A tryptophan on a helix stands out at this site on the SecC motif-containing protein from Thiomicrospira, with further aromatic side chains around it and a run of charged strand residues nearby. The binder is a 65-residue minibinder. Nothing here has been tested at the bench: the structures and all changes in binding are computed predictions.

Target sequence: MNPNTATTPEELMRSRYAAFERKDFDYLVMTETNPEPMDADTKVWLASLTWCRLEIISAQGQQVEFNAYHLEQGVPYCLHERSDFVQNAQGQWLYDKGEVERIKLTIGRNDPCICQSGKKFKKCCGA

Starting binder: QKEERYSVEKAPSSAAAILFLHFASEITIDSEEDIKTIEELKELLKKGKKKEFLKVLKKFKKKKQ

Predicted complex (target, then binder):
């Protein structure tokens, strides 16, 4: 399991995004202020997502606003969140809570890919 | 391009919030009872009551099938 070495809320959010990509759900749980084990059905469903790009919109004080682009069964979505972070008694940054929305995207096969590779969607994340 | 939006506030569990938003995007709201259940799910998310959230969600999924 990767340790929590984040020194800022932004570093923590980037490490959590990387954990979503590698399906390290224990890391996600241990970096939350109210850590409870994740049930198996939720793990299976989250593992079915393909994460394409993290875009940090702002990182100020104890807040990070970001977009996390992903596919669910080939369908593109944007997860937009304003997240609050806190430090525990040991000074470690933890995810506290978020205002989360999930936006289904309409992307044409020949449109630029959401990952910003410069390739068409059909030849990149939508392959 | 068209966008469909669903949202949740003050969710202390990212996984549960994402799961709820996935489910909400796939159902049709047919009644006042459905609206009340959606609001109950959101409140359970805000309170971090993950076990109760999953129970209510599973029941609602079965009802909507």
């Amino acid at each position: 399991m990767n340790p929590n070495t984040a020194t800022t809320p932004e570093e923590l959010m980037r490490s959590r995004y990387a954990a979503f990509e590698r399906k390290d759900f224990d890391y996600l749980v241990m970096t939350e202020t109210n850590p409870e084990p994740m049930d198996a059905d939720t793990k299976v469903w989250l593992a079915s997502l393909t994460w394409c790009r993290l875009e940090i919109i702002s990182a100020q004080g104890q807040q990070v606003e970001f977009n996390a682009y992903h596919l669910e069964q080939g369908v593109p979505y944007c997860l937009h969140e304003r997240s609050d972070f806190v430090q525990n008694a040991q000074g470690q940054w933890l995810y506290d809570k978020g205002e989360v929305e999930r936006i289904k995207l309409t992307i044409g096969r020949n449109d630029p890919c959401i990952c910003q590779s410069g390739k068409k969607f059909k030849k990149c994340c939508g392959a | 391009q068209k966008e469909e939006r669903y949202s949740v506030e003050k969710a202390p569990s990212s996984a549960a919030a994402i799961l709820f938003l996935h489910f909400a995007s796939e159902i049709t709201i047919d009644s006042e009872e459905d609206i009340k259940t959606i609001e109950e799910l959101k409140e359970l998310l805000k309170k971090g009551k993950k076990k109760e959230f999953l129970k209510v969600l599973k029941k609602f999924k079965k009802k909507k099938q």

At the outset, the binder's strand and the loop before it pair with the backbone of target Gly98, Val100 and Arg102. Its first helix sets Ile18, Leu19 and His22 against that tryptophan, target Trp45, while its third helix reaches target Glu36 and Asp39. Each round modifies the working design, the best so far, and is judged against it.

Round 1, R5K/I18M, is predicted to weaken binding. Binder Met18 keeps the isoleucine's contacts with target Phe20, Trp45 and Leu79 and adds Leu46 and Trp51, but binder Lys5 lacks the arginine's salt bridge to target Glu101. Either substitution could be responsible, and both are dropped.

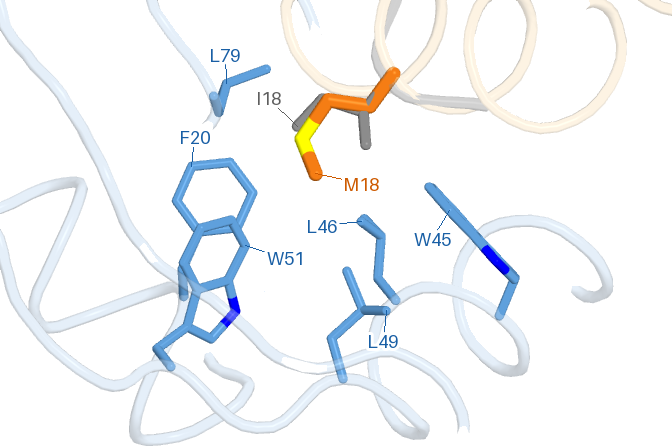
I18M among target Phe20, Trp45, Leu46, Trp51 and Leu79, with the old side chain gray, the new one orange and target residues blue. These views use one predicted model apiece and draw its polar contacts as dashes; a bond that most other predictions lack is treated as absent in the text.

Round 2 tries I18Y, and computed binding goes up. Binder Tyr18 still rests against target Phe20, Trp45 and Leu79, now reaches Val100, and hydrogen-bonds to Glu81. Tyrosine seems to suit this pocket by offering a ring to the nonpolar walls and a hydroxyl to the carboxylate among them. It enters the working design.

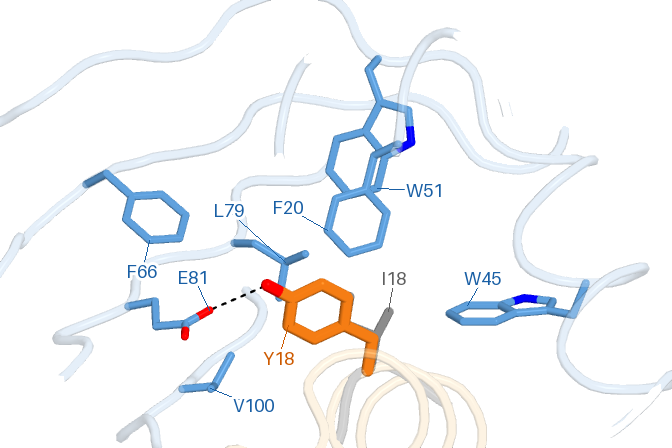
I18Y with target Phe20, Trp45, Leu79, Glu81 and Val100.

E4D/S14Q, in round 3, brings a predicted gain. Binder Ser14 hydrogen-bonds to target Arg16 and Tyr95; the longer glutamine keeps the Arg16 bond, adds one to Glu81, and lies against Phe20 and Tyr95. Further along the helix, binder Ser25 and the backbone of Leu21 and His22 pick up hydrogen bonds to target Arg102. Binder position 4 has no lasting contact before or after, so Gln14 is the likelier cause, though it is not tested alone. Both are carried forward.

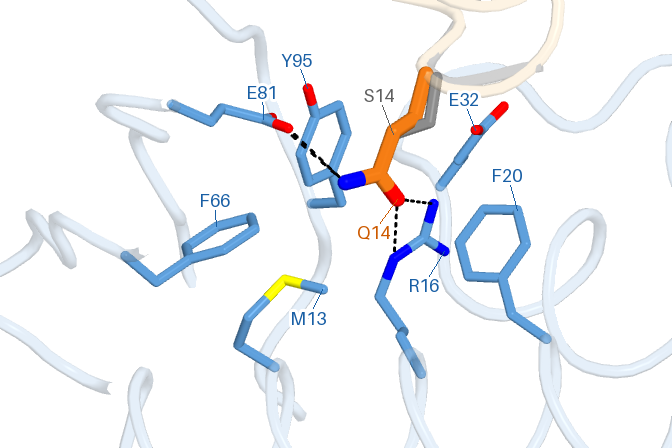
S14Q with target Arg16, Phe20, Glu32, Glu81 and Tyr95.

With L21M/K50E in round 4, the modelled interface deteriorates sharply. Binder Met21 touches target Val100 and Glu101 but gives up the leucine's hold on Arg102. Binder Glu50 loses the lysine's hydrogen bond to the backbone of target Pro37 and brings negative charge toward an acidic loop. The pairing of binder Tyr6 with target Arg102 also goes. The two effects cannot be separated, and neither substitution stays.

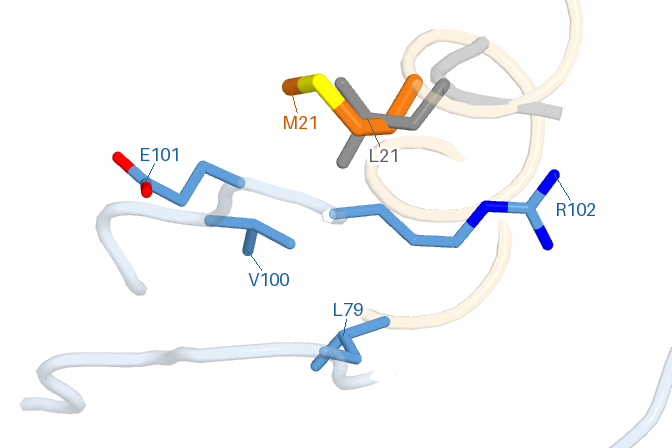
L21M beside target Leu79, Val100, Glu101 and Arg102.

Round 5, K10G, leaves computed binding about level. Binder Gly10 no longer leans on target Lys97 but preserves the backbone hydrogen bond to Gly98, which suggests that the side chain here is largely dispensable. The working design keeps its lysine.

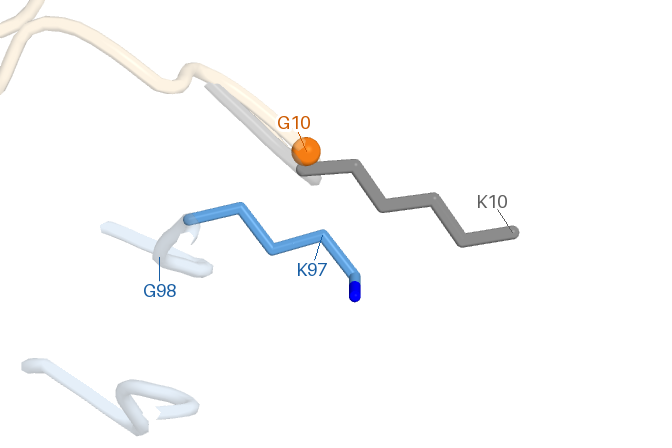
K10G beside target Lys97 and Gly98.

In round 6, Y6S/S25N is predicted to diminish binding. Binder Ser6 pairs with the backbone of target Arg102 as the tyrosine does. Binder Asn25, however, only grazes target Tyr77 and Arg102, and the hydrogen bonds to that arginine from binder positions 21, 22 and 25 disappear. This may account for the result, although removing the tyrosine could contribute. Both are discarded.

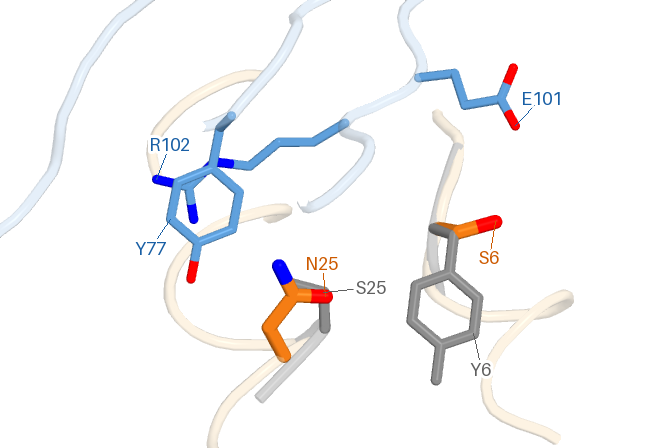
Y6S/S25N with target Tyr77, Glu101 and Arg102.

Round 7 makes the substitution V8E, for a large predicted loss. Binder Val8 pairs with the backbone of target Val100, whereas the glutamate finds no stable partner. The flanking backbone bonds, from binder Tyr6 and Lys10 to target Arg102 and Gly98, vanish too. Replacing a strand-favoring, beta-branched residue with a charged one appears to unseat the whole strand, and Val8 stays.

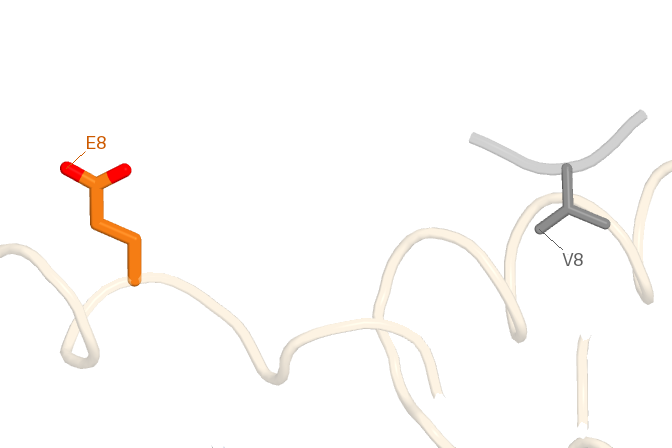
V8E, with the old binder laid onto the new pose and no target residue near enough to draw.

S7K, in round 8, makes little difference to predicted binding. Binder Lys7 exchanges the serine's contact with target Glu101 for a salt bridge to Glu99, while the backbone of binder Leu21 and His22 lets go of target Arg102. These changes may offset each other, or an exposed ion pair may simply be worth little. Ser7 is retained.

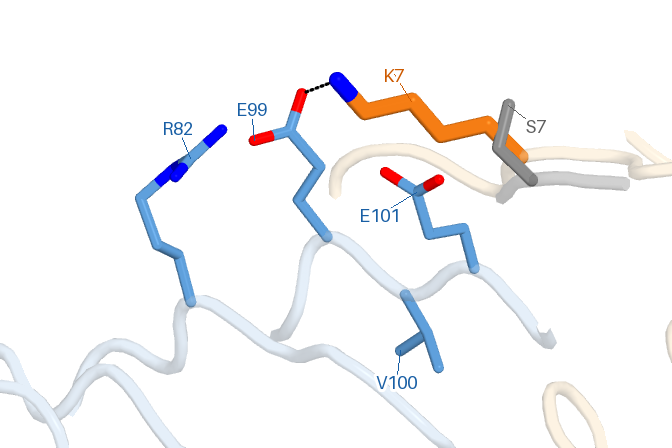
S7K near target Arg82, Glu99, Val100 and Glu101.

Round 9 tests L21F/K50Y, and computed binding goes down. Binder Phe21 extends the leucine's packing to target Leu79 and Glu101, yet the hydrogen bonds from binder positions 21, 22 and 25 to target Arg102 are lost. Binder Tyr50 rests on target Glu36 instead of bonding to Pro37. The bulkier Phe21 may nudge the helix out of place, but the tyrosine's share is unknown. Neither is adopted.

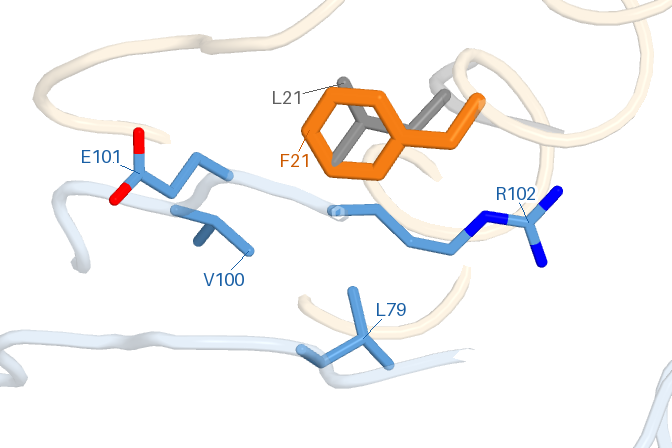
L21F against target Leu79, Val100, Glu101 and Arg102.

Y18Q, in round 10, is predicted to weaken binding. Binder Gln18 still meets target Phe20, Trp45, Trp51 and Leu79, but lacks the tyrosine's contact with Val100 and its bond to Glu81. A polar tip alone is apparently insufficient without the reach and broad face of the ring. Tyr18 remains.

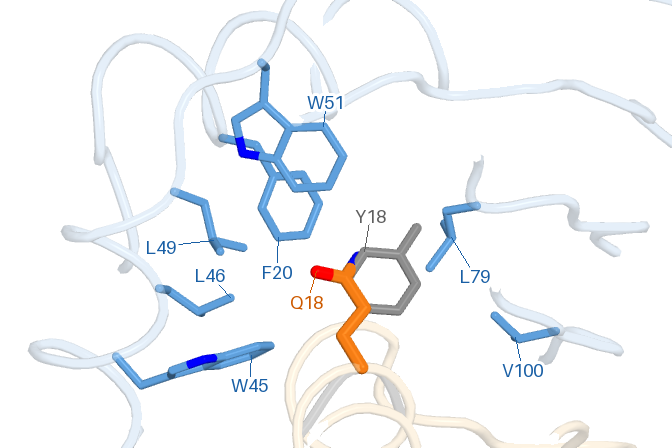
Y18Q among target Phe20, Trp45, Trp51, Leu79 and Val100.

Round 11, K10P/L21I, gives a predicted loss. Binder Pro10 touches target Lys97 and Glu99 but forfeits the backbone bond to Gly98, as expected of a residue with no amide hydrogen. Glycine keeps that bond and is tolerated, which makes proline a suspect. Binder Ile21 could also be responsible, since it loses the leucine's contact with target Val100 and its backbone bond to Arg102. The pair is set aside.

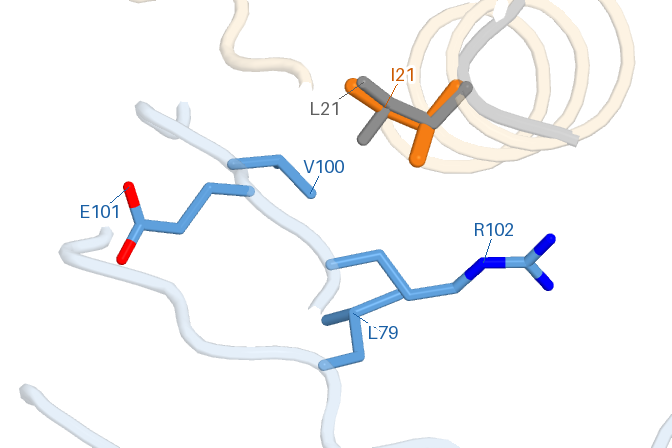
L21I beside target Leu79, Val100, Glu101 and Arg102.

In round 12, Y18R/L54Q is predicted to diminish binding severely. The binder can no longer be placed reliably, so there are no new contacts to interpret. Binder Arg18 would put a charge into the mostly nonpolar pocket that tyrosine fills, a plausible cause, but the contact of binder Leu54 with target Asp39 is also at stake. The working design is unchanged.

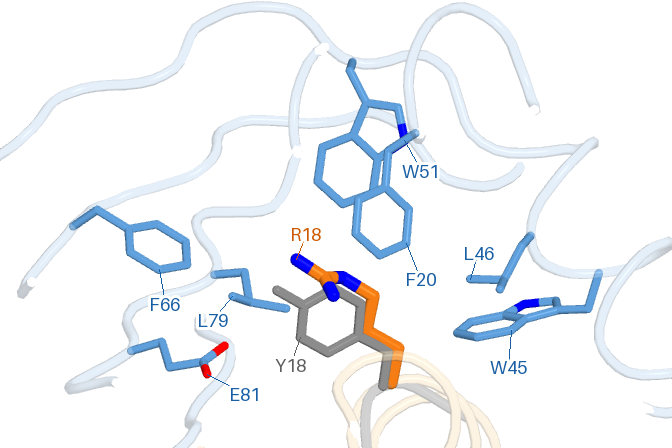
Y18R with target Phe20, Trp45, Trp51, Leu79 and Glu81.

Round 13 introduces A11F/S25Y, and computed binding drops steeply. The modelled placement is too uncertain for contacts to explain why. In the working design, binder Ala11 pairs with target Gly98 and binder Ser25 bonds to target Arg102; an aromatic ring may be too large at either spot. Both small residues stay.

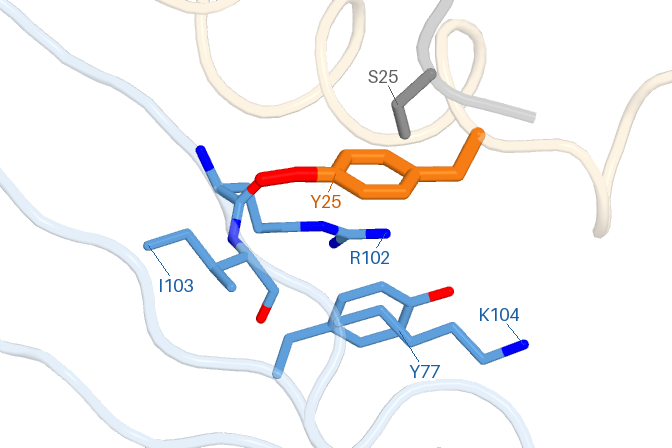
S25Y near target Tyr77, Arg102, Ile103 and Lys104.

P12K/S13N, in round 14, is predicted to boost binding. The proline and serine of this binder loop only brush the target. Binder Lys12 now forms a salt bridge with target Asp96, and binder Asn13 hydrogen-bonds to target Glu32. Longer polar side chains seem to bring these acids within reach, although neither can be credited separately. Both join the working design.

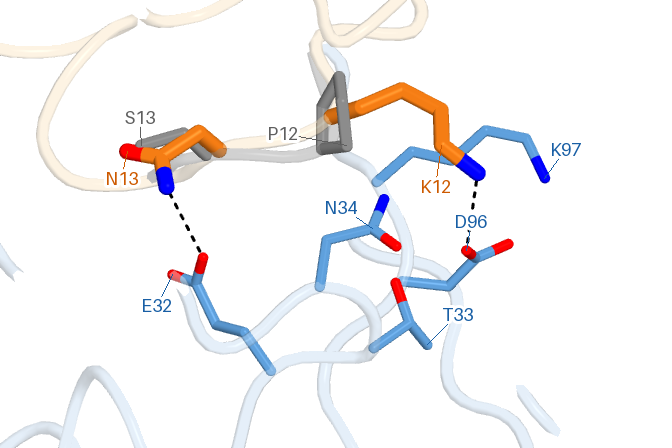
P12K/S13N with target Glu32, Thr33, Asp96 and Lys97.

Round 15 combines S7K/K50I, with essentially no predicted change. Binder Lys7 again forms a salt bridge with target Glu99, this time keeping contact with Glu101. Binder Ile50 trades the lysine's bond to target Pro37 for packing against Glu36, so that bond looks inessential unless Lys7 compensates. Neither is carried forward.

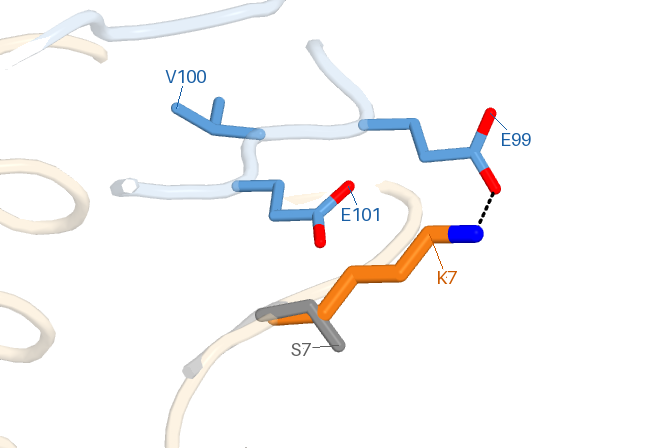
S7K alongside target Glu99, Val100 and Glu101.

With V8F/K50Q in round 16, the modelled interface deteriorates greatly. Binder Phe8 keeps the backbone bond to target Val100, while binder Gln50 loses the bond to target Pro37 and scarcely reaches that loop. Binder Glu26 loses its links to target Tyr77 and Arg102 and sits near the like-charged Glu72. The tolerance of isoleucine at position 50 points toward Phe8, but the contacts do not fully explain so large an effect. Both are rejected.

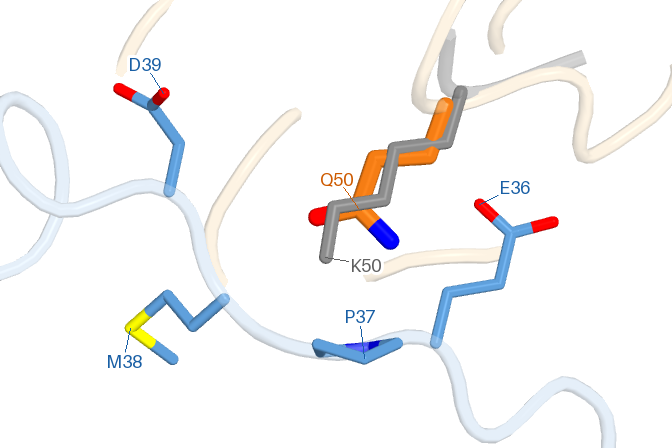
K50Q near target Glu36, Pro37, Met38 and Asp39.

The best design overall comes from round 14 and carries E4D/P12K/S13N/S14Q/I18Y. It shows a large predicted gain over the start, with a confidently modelled interface.

Final binder: QKEDRYSVEKAKNQAAAYLFLHFASEITIDSEEDIKTIEELKELLKKGKKKEFLKVLKKFKKKKQ

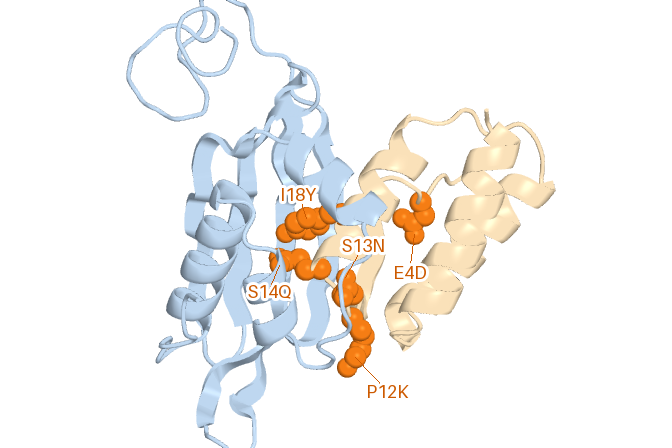
The whole final complex, with the target pale blue, the binder pale orange and the side chains that differ from the start as orange spheres.

The predictions favor a binder that fills the aromatic pocket while satisfying the polar groups in and around it. Tyrosine at binder position 18 has the clearest support, packing among target Phe20, Trp45, Trp51, Leu79 and Val100 and bonding to Glu81, while binder Leu19 and His22 also cover the target's Trp45. Paired substitutions support glutamine at binder position 14, spanning target Arg16 and Glu81, and lysine and asparagine at binder positions 12 and 13, facing target Asp96 and Glu32.

They also favor unbroken backbone pairing along target Gly98 to Arg102, with valine at binder position 8; the side chains at 7 and 10 appear more forgiving. Around target Arg102, the preferred set is binder Leu21, a small hydrogen-bonding Ser25 and an acidic Glu26. Glutamate at binder position 8 and glutamine at 18 are each predicted to be harmful. On the less certain evidence of paired changes, also avoid arginine at 18, proline at 10, replacements for Leu21, and aromatic bulk at 8, 11 or 25.